Q: The target is the co-chaperone DjlA N-terminal domain-containing protein from Rhodobacterales: MIRVNILQRNNKDKGGPPLPDLPHALTPEDCLIAVMMTVSLSDGQIRTSELLRIEEIVDHLPVFASYDADRIKQVSQTVFDLMSEEDGLDALFGLVRENLPNHLWETAYAMACDVAAADAVMREGELRLLEEIRYELNIDRLHAAAIERGARARHMTL

The starting nanobody, numbered sequentially like the target, is: EVQLVESGGGLVQPGGSLRLSCAASGRTSSIKAMGWYRQAPGKGRELVAGILSNGSITGYADSVKGRFTISRDNAKNTLYLQMNSLRPEDTAVYYCAFALRATEIFMSGDADYWGQGTLVTVSS

Backbone model:
């Protein structure tokens, strides 16, 4: 597996546009938003319901109680830029592992599952990305299954 | 210094199709994303569809997904919106927008360049 850490890249070579800068110091909240955004962008197609779900999560969960809603746009811009690059996802997960406390790694997975289930249908690209998140954040397979089932249960319709 | 000119609007019956075009002129090398917005009478402007300049990500309003397709022609510097299965609620002025940042198309709606708009009317 070839890993590219965007923070380690040397931009001295002027072969193309500069890579976008990541936020200077990612907060744990920034990392949670970034993980949710990767799910929304994973298929190369996005729905407005997925973006609204991320905003809804930020508005309602205690982990975001003092989070500046305007920062969502800055984090989202960084994720858009990274997801358009071939190895940007690896760099994003490196930053998440560095900046998100381990006790919140299952929280990140739970939020990703909620975004993927926003319209009660998980697409194949979202499922593959959820598997990658599980691997990168070392989530126990039994815990992941429970989290996935819970997300599905919350998004059933009458 | 980017100028956008929309075309292809008109009157169409429900269930019909239209293809909107947006011809861009000027220097577009810094454009990161582009899209189509619409504004119905008495309503705010809403994103219909967006696309990154490299084509890697597209996005659609839930109300049009499956019916509308955004695309671009890099050689002609033209953005398209194919609209199928049109409904009366799709009646609006449609605007082409180009932006230096993706969030300006997909999130805030503060695109850097706008066309003048083309009217689409869906009526029996």

A: Every structure and binding effect discussed here is computed, not measured.

Q: Is the A102Y variant expected to keep, gain or lose binding to the target?

A: It is likely to lose a great deal. In the binder's CDR3, Ala102 rests against target Phe80 and hydrogen-bonds through its backbone to target Gln77. With tyrosine in this setting, no reliable complex emerges, so there are no new contacts to explain the loss. The starting sequence remains the working design.

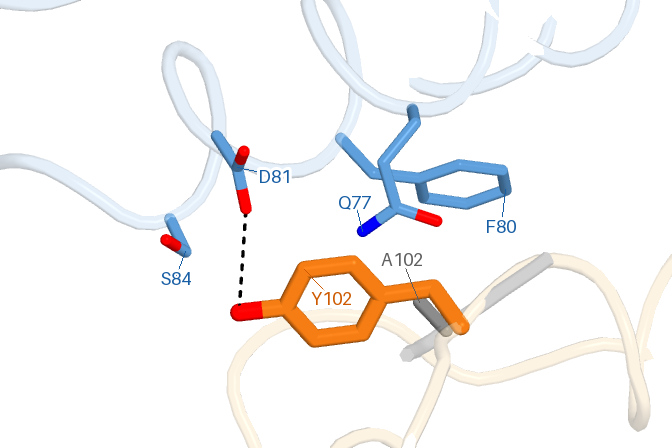
A102Y beside target Gln77, Phe80, Asp81 and Ser84, with the old side chain gray, the new one orange and target residues blue. Throughout, dashed lines are the polar contacts of just the one model drawn; the text counts only contacts that most of the models share.

Q: Does R101F improve predicted binding?

A: No, it's roughly neutral. Arg101 in CDR3 lies against target Gln77. Phenylalanine keeps that contact and reaches target Asn10, while binder Tyr60 picks up target Gln45. These additions appear to count for little, and the mutation is set aside.

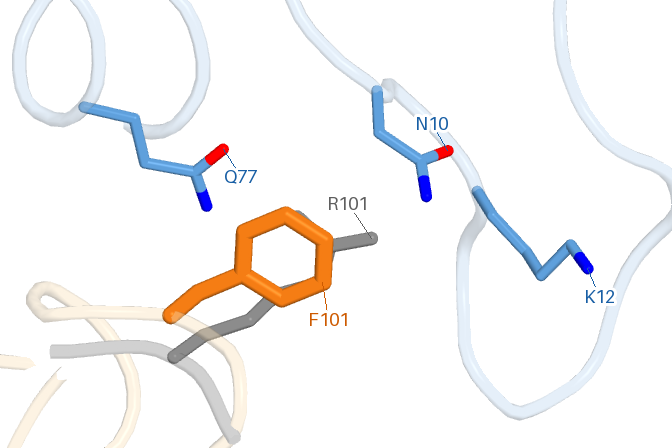
R101F with target Asn10, Lys12 and Gln77.

Q: For modelled binding, is G59R an upgrade or a downgrade?

A: Neither; a sideways move, so glycine stays. Gly59 in CDR2 only grazes target Ile46, whereas arginine packs against it and hydrogen-bonds to target Thr48. The pose shifts, and binder Glu104 gains a salt bridge to target Lys73. But the binder's framework loses its backbone bond from Tyr60 to target Ile46, its hydrogen bond from Asp62 to target Ser49 and its packing of Lys65 on target Arg47. Gains and losses seem to cancel.

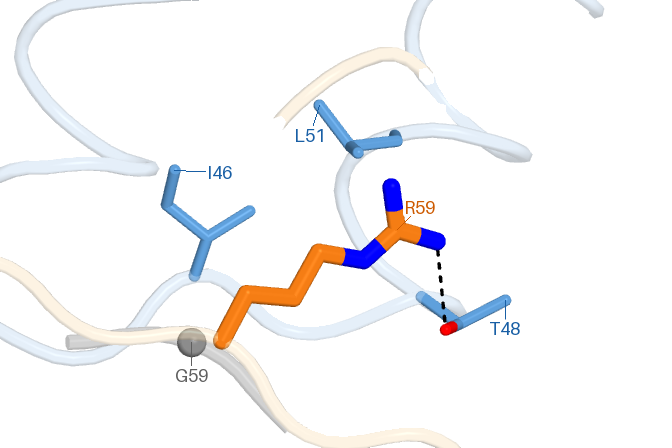
G59R with target Ile46, Thr48 and Leu51.

Q: Is L52I+A102Y+T103S predicted to bind more tightly than the working design?

A: Yes, more tightly, and it becomes the working design. In CDR2, Leu52 hardly reaches target Ser84, while isoleucine packs against target Phe80. Tyr102 keeps the backbone bond to target Gln77, lies across Gln77, Phe80 and Asp81 on that helix, and hydrogen-bonds to Asp81. The smaller Ser103 retains contact with target Lys73 and a hydrogen bond to Gln77, but gives up threonine's wider packing. Binder Lys32 and Asp62 also gain salt bridges to target Asp81 and Arg47, respectively.

Since A102Y alone fares badly, its companions may help accommodate the ring, though no single mutation can take the credit.

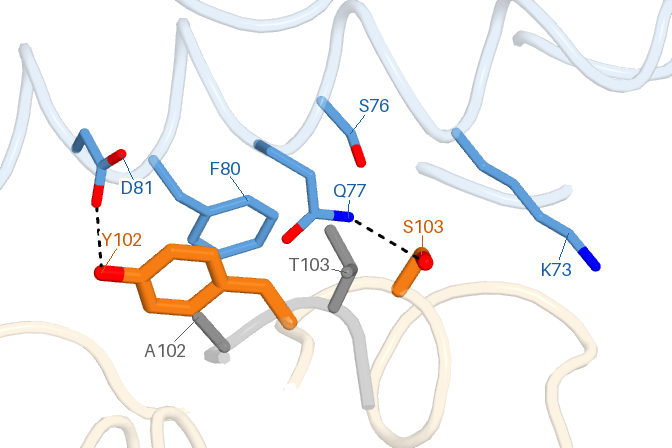
T103S and A102Y with target Lys73, Ser76, Gln77, Phe80 and Asp81.

Q: Should Y102Q keep, gain or lose binding?

A: It is predicted to lose heavily, so Tyr102 stays. Glutamine could in principle hydrogen-bond to target Asp81, but it has no flat ring to lay against target Gln77 and Phe80. That may be why the variant finds no dependable placement.

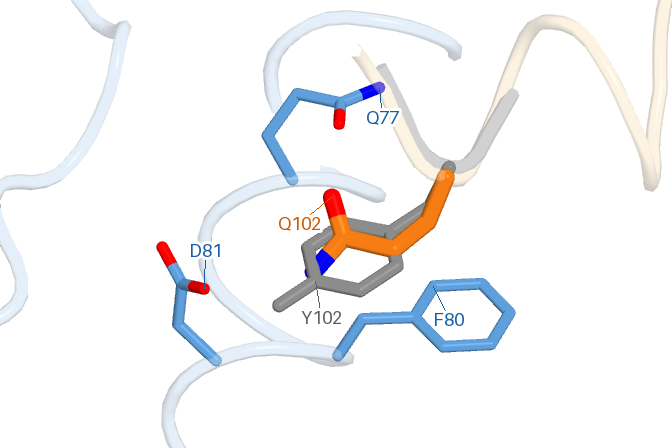
Y102Q laid onto the earlier design's pose, with target Gln77, Phe80 and Asp81.

Q: Does R101T improve computed binding?

A: No, it makes it much worse and is dropped. Binder Arg101 packs against target Gln77, and with threonine the binding arrangement becomes uncertain. A short, branched side chain may be unable to cover the same surface.

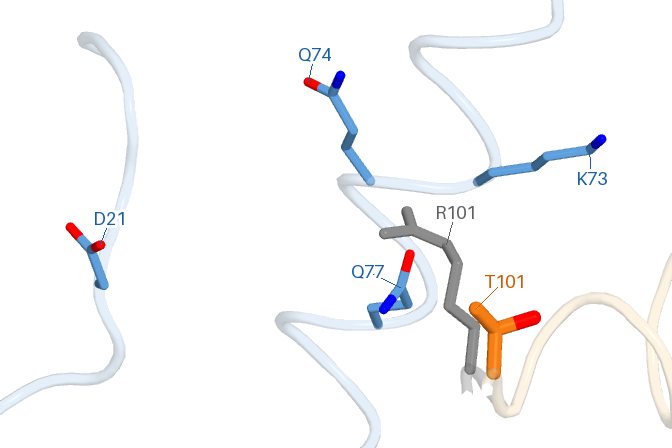
R101T with target Asp21, Lys73, Gln74 and Gln77.

Q: Is I52N a predicted upgrade or downgrade?

A: A large downgrade, so isoleucine stays. Binder Ile52 offers a nonpolar surface to target Phe80, while the asparagine variant has no trustworthy pose. A polar amide plausibly suits this oily neighborhood poorly, or it may unsettle CDR2 itself.

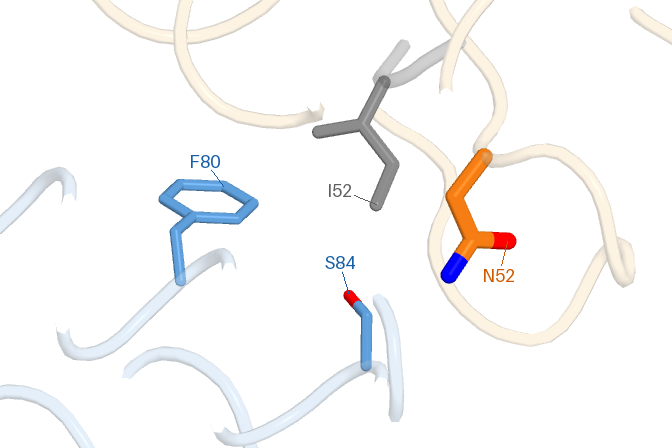
I52N with target Phe80 and Ser84.

Q: Is R101F, made in the present working design, expected to bind more tightly?

A: Yes, more tightly, and it is carried forward. Where binder Arg101 packs against target Gln77, phenylalanine covers both Gln77 and Lys73. A ring can rest on the carbon stretches of these side chains without bringing positive charge near the lysine. Binder Leu100 gains a backbone hydrogen bond to Gln77, Glu104 replaces Ser103 in packing against Lys73, and binder Ile57 regains an earlier contact with target Leu41. The same mutation is neutral in the starting sequence, so its value depends on the surrounding residues.

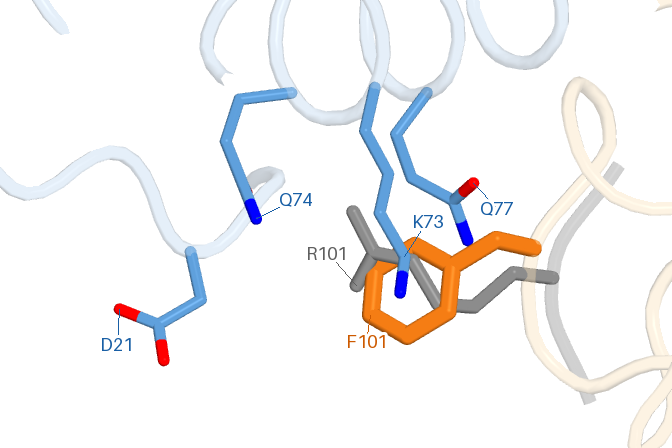
R101F with target Asp21, Lys73, Gln74 and Gln77.

Q: Is T58Y likely to keep, gain or lose binding?

A: It is likely to lose much of it, and is discarded. Thr58 in CDR2 pairs backbone to backbone with target loop residues Gly44 and Ile46. Tyrosine has the same backbone atoms, yet no convincing complex forms. Its bulk may prevent the close approach this pairing needs.

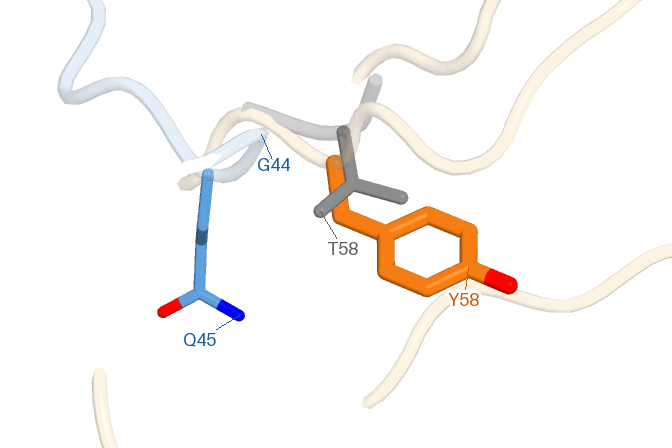
T58Y laid onto the earlier design's pose, with target Gly44 and Gln45.

Q: Does I52T+Y102F+M107K improve predicted binding?

A: No, it makes binding far worse, with no settled pose, and none of it is kept. Threonine offers less nonpolar surface to target Phe80, and phenylalanine lacks the hydroxyl for bonding to target Asp81. Lysine puts a charge where Met107 in CDR3 nestles among target Met37, Leu51, Glu55 and Ile72, a mostly hydrophobic patch despite the glutamate. Any of these changes could be responsible.

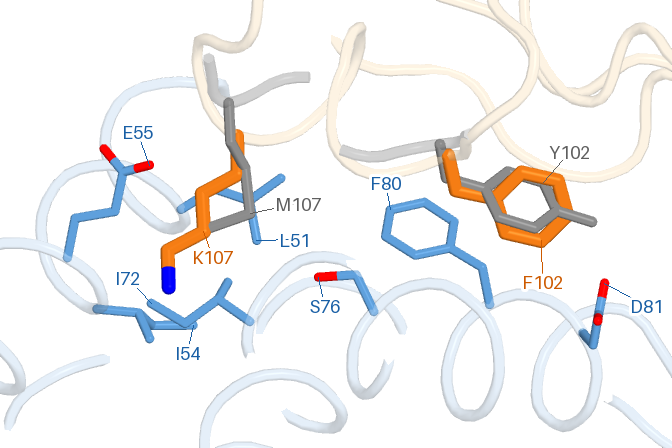
M107K and Y102F laid onto the earlier design's pose, with target Leu51, Glu55, Ile72, Phe80 and Asp81 among those drawn.

Q: Is F101E+Y102G+S103T an upgrade or a downgrade in the predictions?

A: A steep downgrade, so the working design stands. The binder loses the rings that cover target Lys73, Gln77, Phe80 and Asp81, and glycine may loosen CDR3. Ser103, which by now only brushes target Lys73 and Ser76, reverts to threonine. Ring loss is a plausible cause, but no clear pose emerges and the effects cannot be separated.

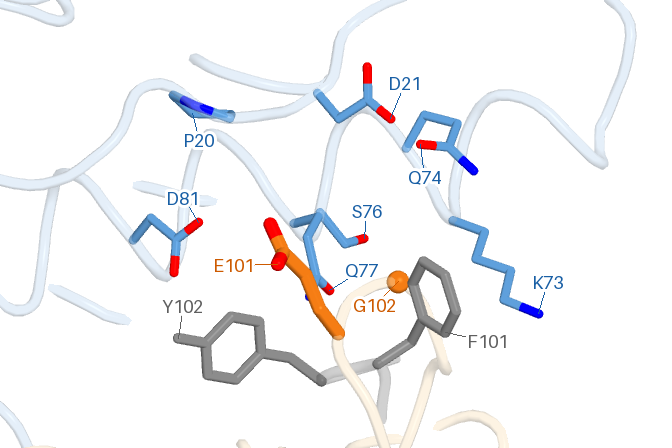
Y102G and F101E laid onto the earlier design's pose, with target Lys73, Gln74, Ser76, Gln77 and Asp81 among those drawn.

Q: Is F101Y modelled to bind more tightly than the working design?

A: No, about as tightly, and Phe101 stays. Tyrosine packs against target Lys73 and Gln77 as phenylalanine does, and its hydroxyl finds no hydrogen-bond partner on the target. Binder Ile57 loses touch with target Leu41 at little apparent cost. The ring seems to be what counts.

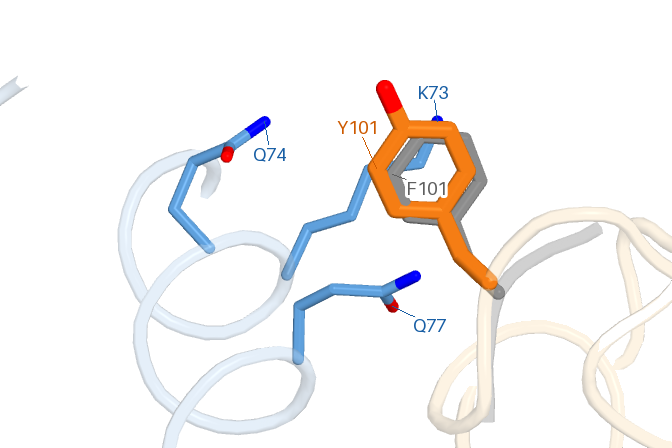
F101Y with target Lys73, Gln74 and Gln77.

Q: Would G59Q be expected to keep, gain or lose binding?

A: It is likely to keep it, and is not adopted. Like arginine earlier, glutamine packs against target Ile46, which glycine scarcely meets, and hydrogen-bonds to target Thr48. Again binder Tyr60 loses its backbone bond to Ile46, here along with its contact with target Gln45. A long side chain at this position seems to trade one attachment for another.

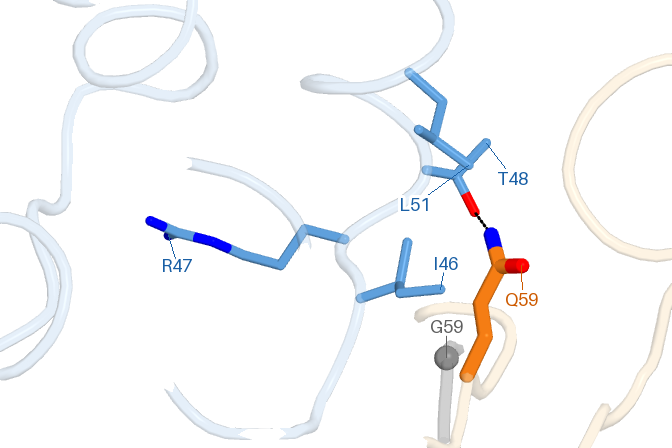
G59Q with target Ile46, Arg47, Thr48 and Leu51.

Q: Does N54Y+Y102K+S103Q improve modelled binding?

A: No, it is far worse and is rejected. Binder Asn54 in CDR2 sits at the fringe near target Ser84, and Ser103 makes only light contact; both become bulkier. Lysine at 102 might pair with target Asp81 but sacrifices the ring's packing. No credible complex results, and the blame cannot be pinned on one mutation.

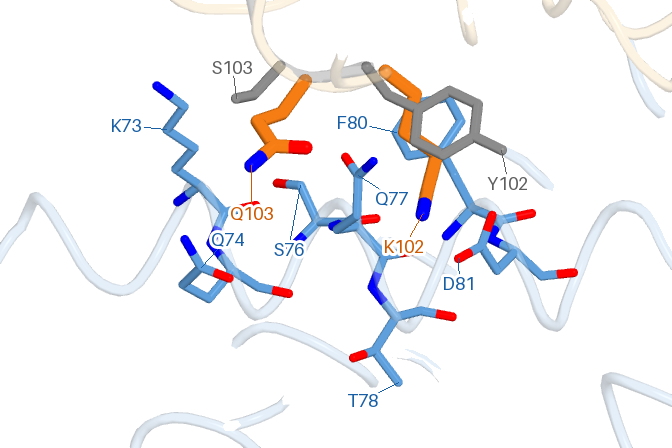
Y102K and S103Q laid onto the earlier design's pose, with target Lys73, Ser76, Gln77, Phe80 and Asp81 among those drawn.

Q: For computed binding, is F101M an upgrade or a downgrade?

A: A downgrade, so Phe101 remains. Methionine still touches target Lys73 and Gln77, but the supporting contacts that arrive with phenylalanine disappear: binder Leu100 to Gln77, Glu104 to Lys73 and Ile57 to target Leu41. New packing by binder Lys65 and Ser103 does not make up for them. A rigid ring may position CDR3 better than a flexible chain does.

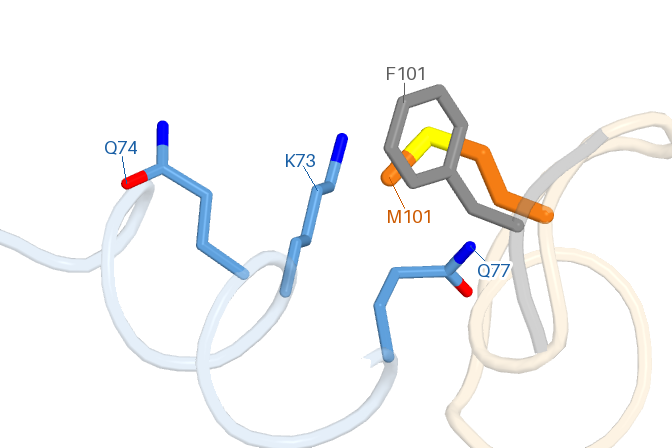
F101M with target Lys73, Gln74 and Gln77.

Q: Is Y102R predicted to bind more tightly than the working design?

A: No, far less tightly, and tyrosine is retained. Arginine could form a salt bridge with target Asp81, but the variant cannot be placed with confidence. Binder Lys32 already pairs with that aspartate, and extra charge seems a poor substitute for tyrosine's packing against target Gln77 and Phe80.

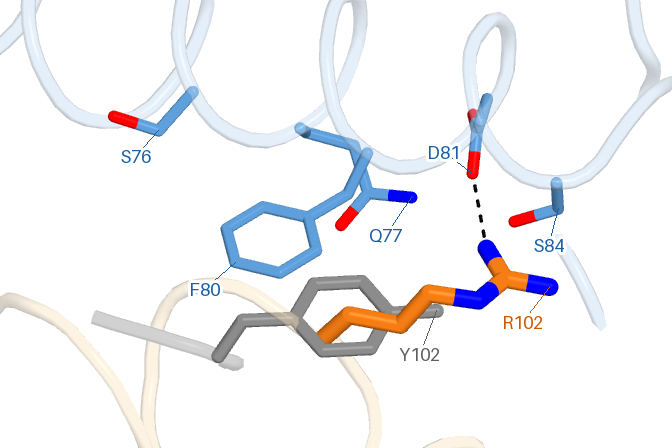
Y102R with target Ser76, Gln77, Phe80, Asp81 and Ser84.

Q: Is I57M expected to keep, gain or lose binding?

A: It is likely to gain, and it joins the working design. Ile57 in CDR2 packs against target Leu41, Phe80, Met83 and Ser84. Methionine gives up Leu41, keeps the others and reaches target Gly44 and Ile46, so its longer, pliable chain appears to bridge helix and loop. Binder Phe106 also gains contact with target Thr48. The gain comes even though binder Ile52 parts from Phe80, and Tyr60 from target Gln45 and Ile46.

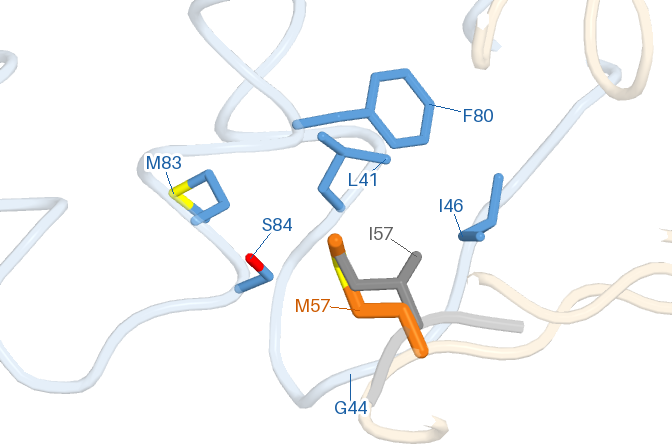
I57M with target Leu41, Gly44, Ile46, Phe80, Met83 and Ser84.

Q: Does K32S improve predicted binding?

A: No, it's roughly neutral, so lysine stays. Lys32 in CDR1 forms a salt bridge with target Asp81. Serine instead hydrogen-bonds to target Gln77, while binder Leu100 loses its backbone bond to that residue. The salt bridge appears dispensable.

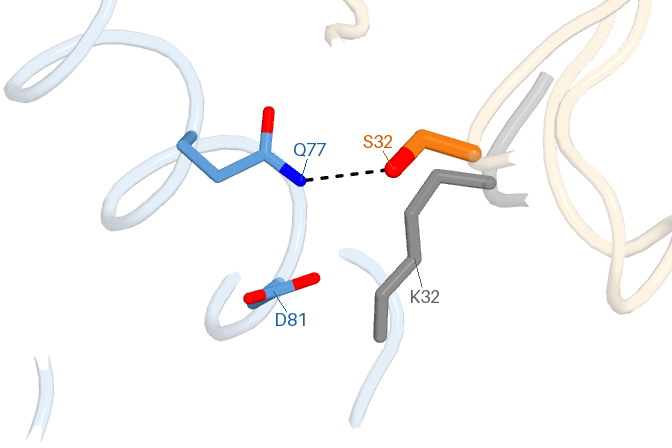
K32S with target Gln77 and Asp81.

Q: Which design comes out best overall?

A: The one carrying L52I+I57M+R101F+A102Y+T103S, which has a confidently modelled interface and is predicted to bind far better than the start: EVQLVESGGGLVQPGGSLRLSCAASGRTSSIKAMGWYRQAPGKGRELVAGIISNGSMTGYADSVKGRFTISRDNAKNTLYLQMNSLRPEDTAVYYCAFALFYSEIFMSGDADYWGQGTLVTVSS

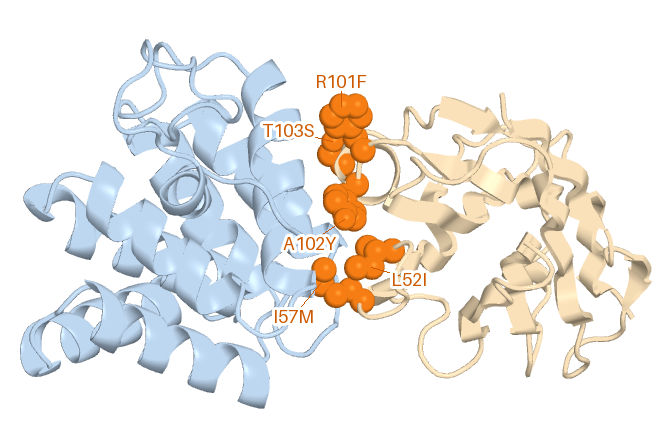
The final complex, with the target pale blue, the binder pale orange and side chains that differ from the start shown as orange spheres.

Q: What does this target want from a binder?

A: The predictions favor aromatic cover for the target helix running from Lys73 to Asp81. That means phenylalanine or tyrosine at binder position 101, and tyrosine at 102, which packs and hydrogen-bonds at once but is favored only in the variants that also have Ile52 and Ser103.

They also favor methionine at binder position 57, spanning target Phe80 and the Gly44 to Ile46 loop, with Thr58 pairing against that loop's backbone. Binder Phe106 and Met107 supply further nonpolar packing, near target Ile46 and Leu51 respectively, though neither is varied alone.

They disfavor glutamine or arginine at binder position 102, threonine or methionine at 101, asparagine at 52 and a bulky tyrosine at 58. New polar contacts from positions 32 and 59 bring no predicted gain, apparently because they displace existing ones.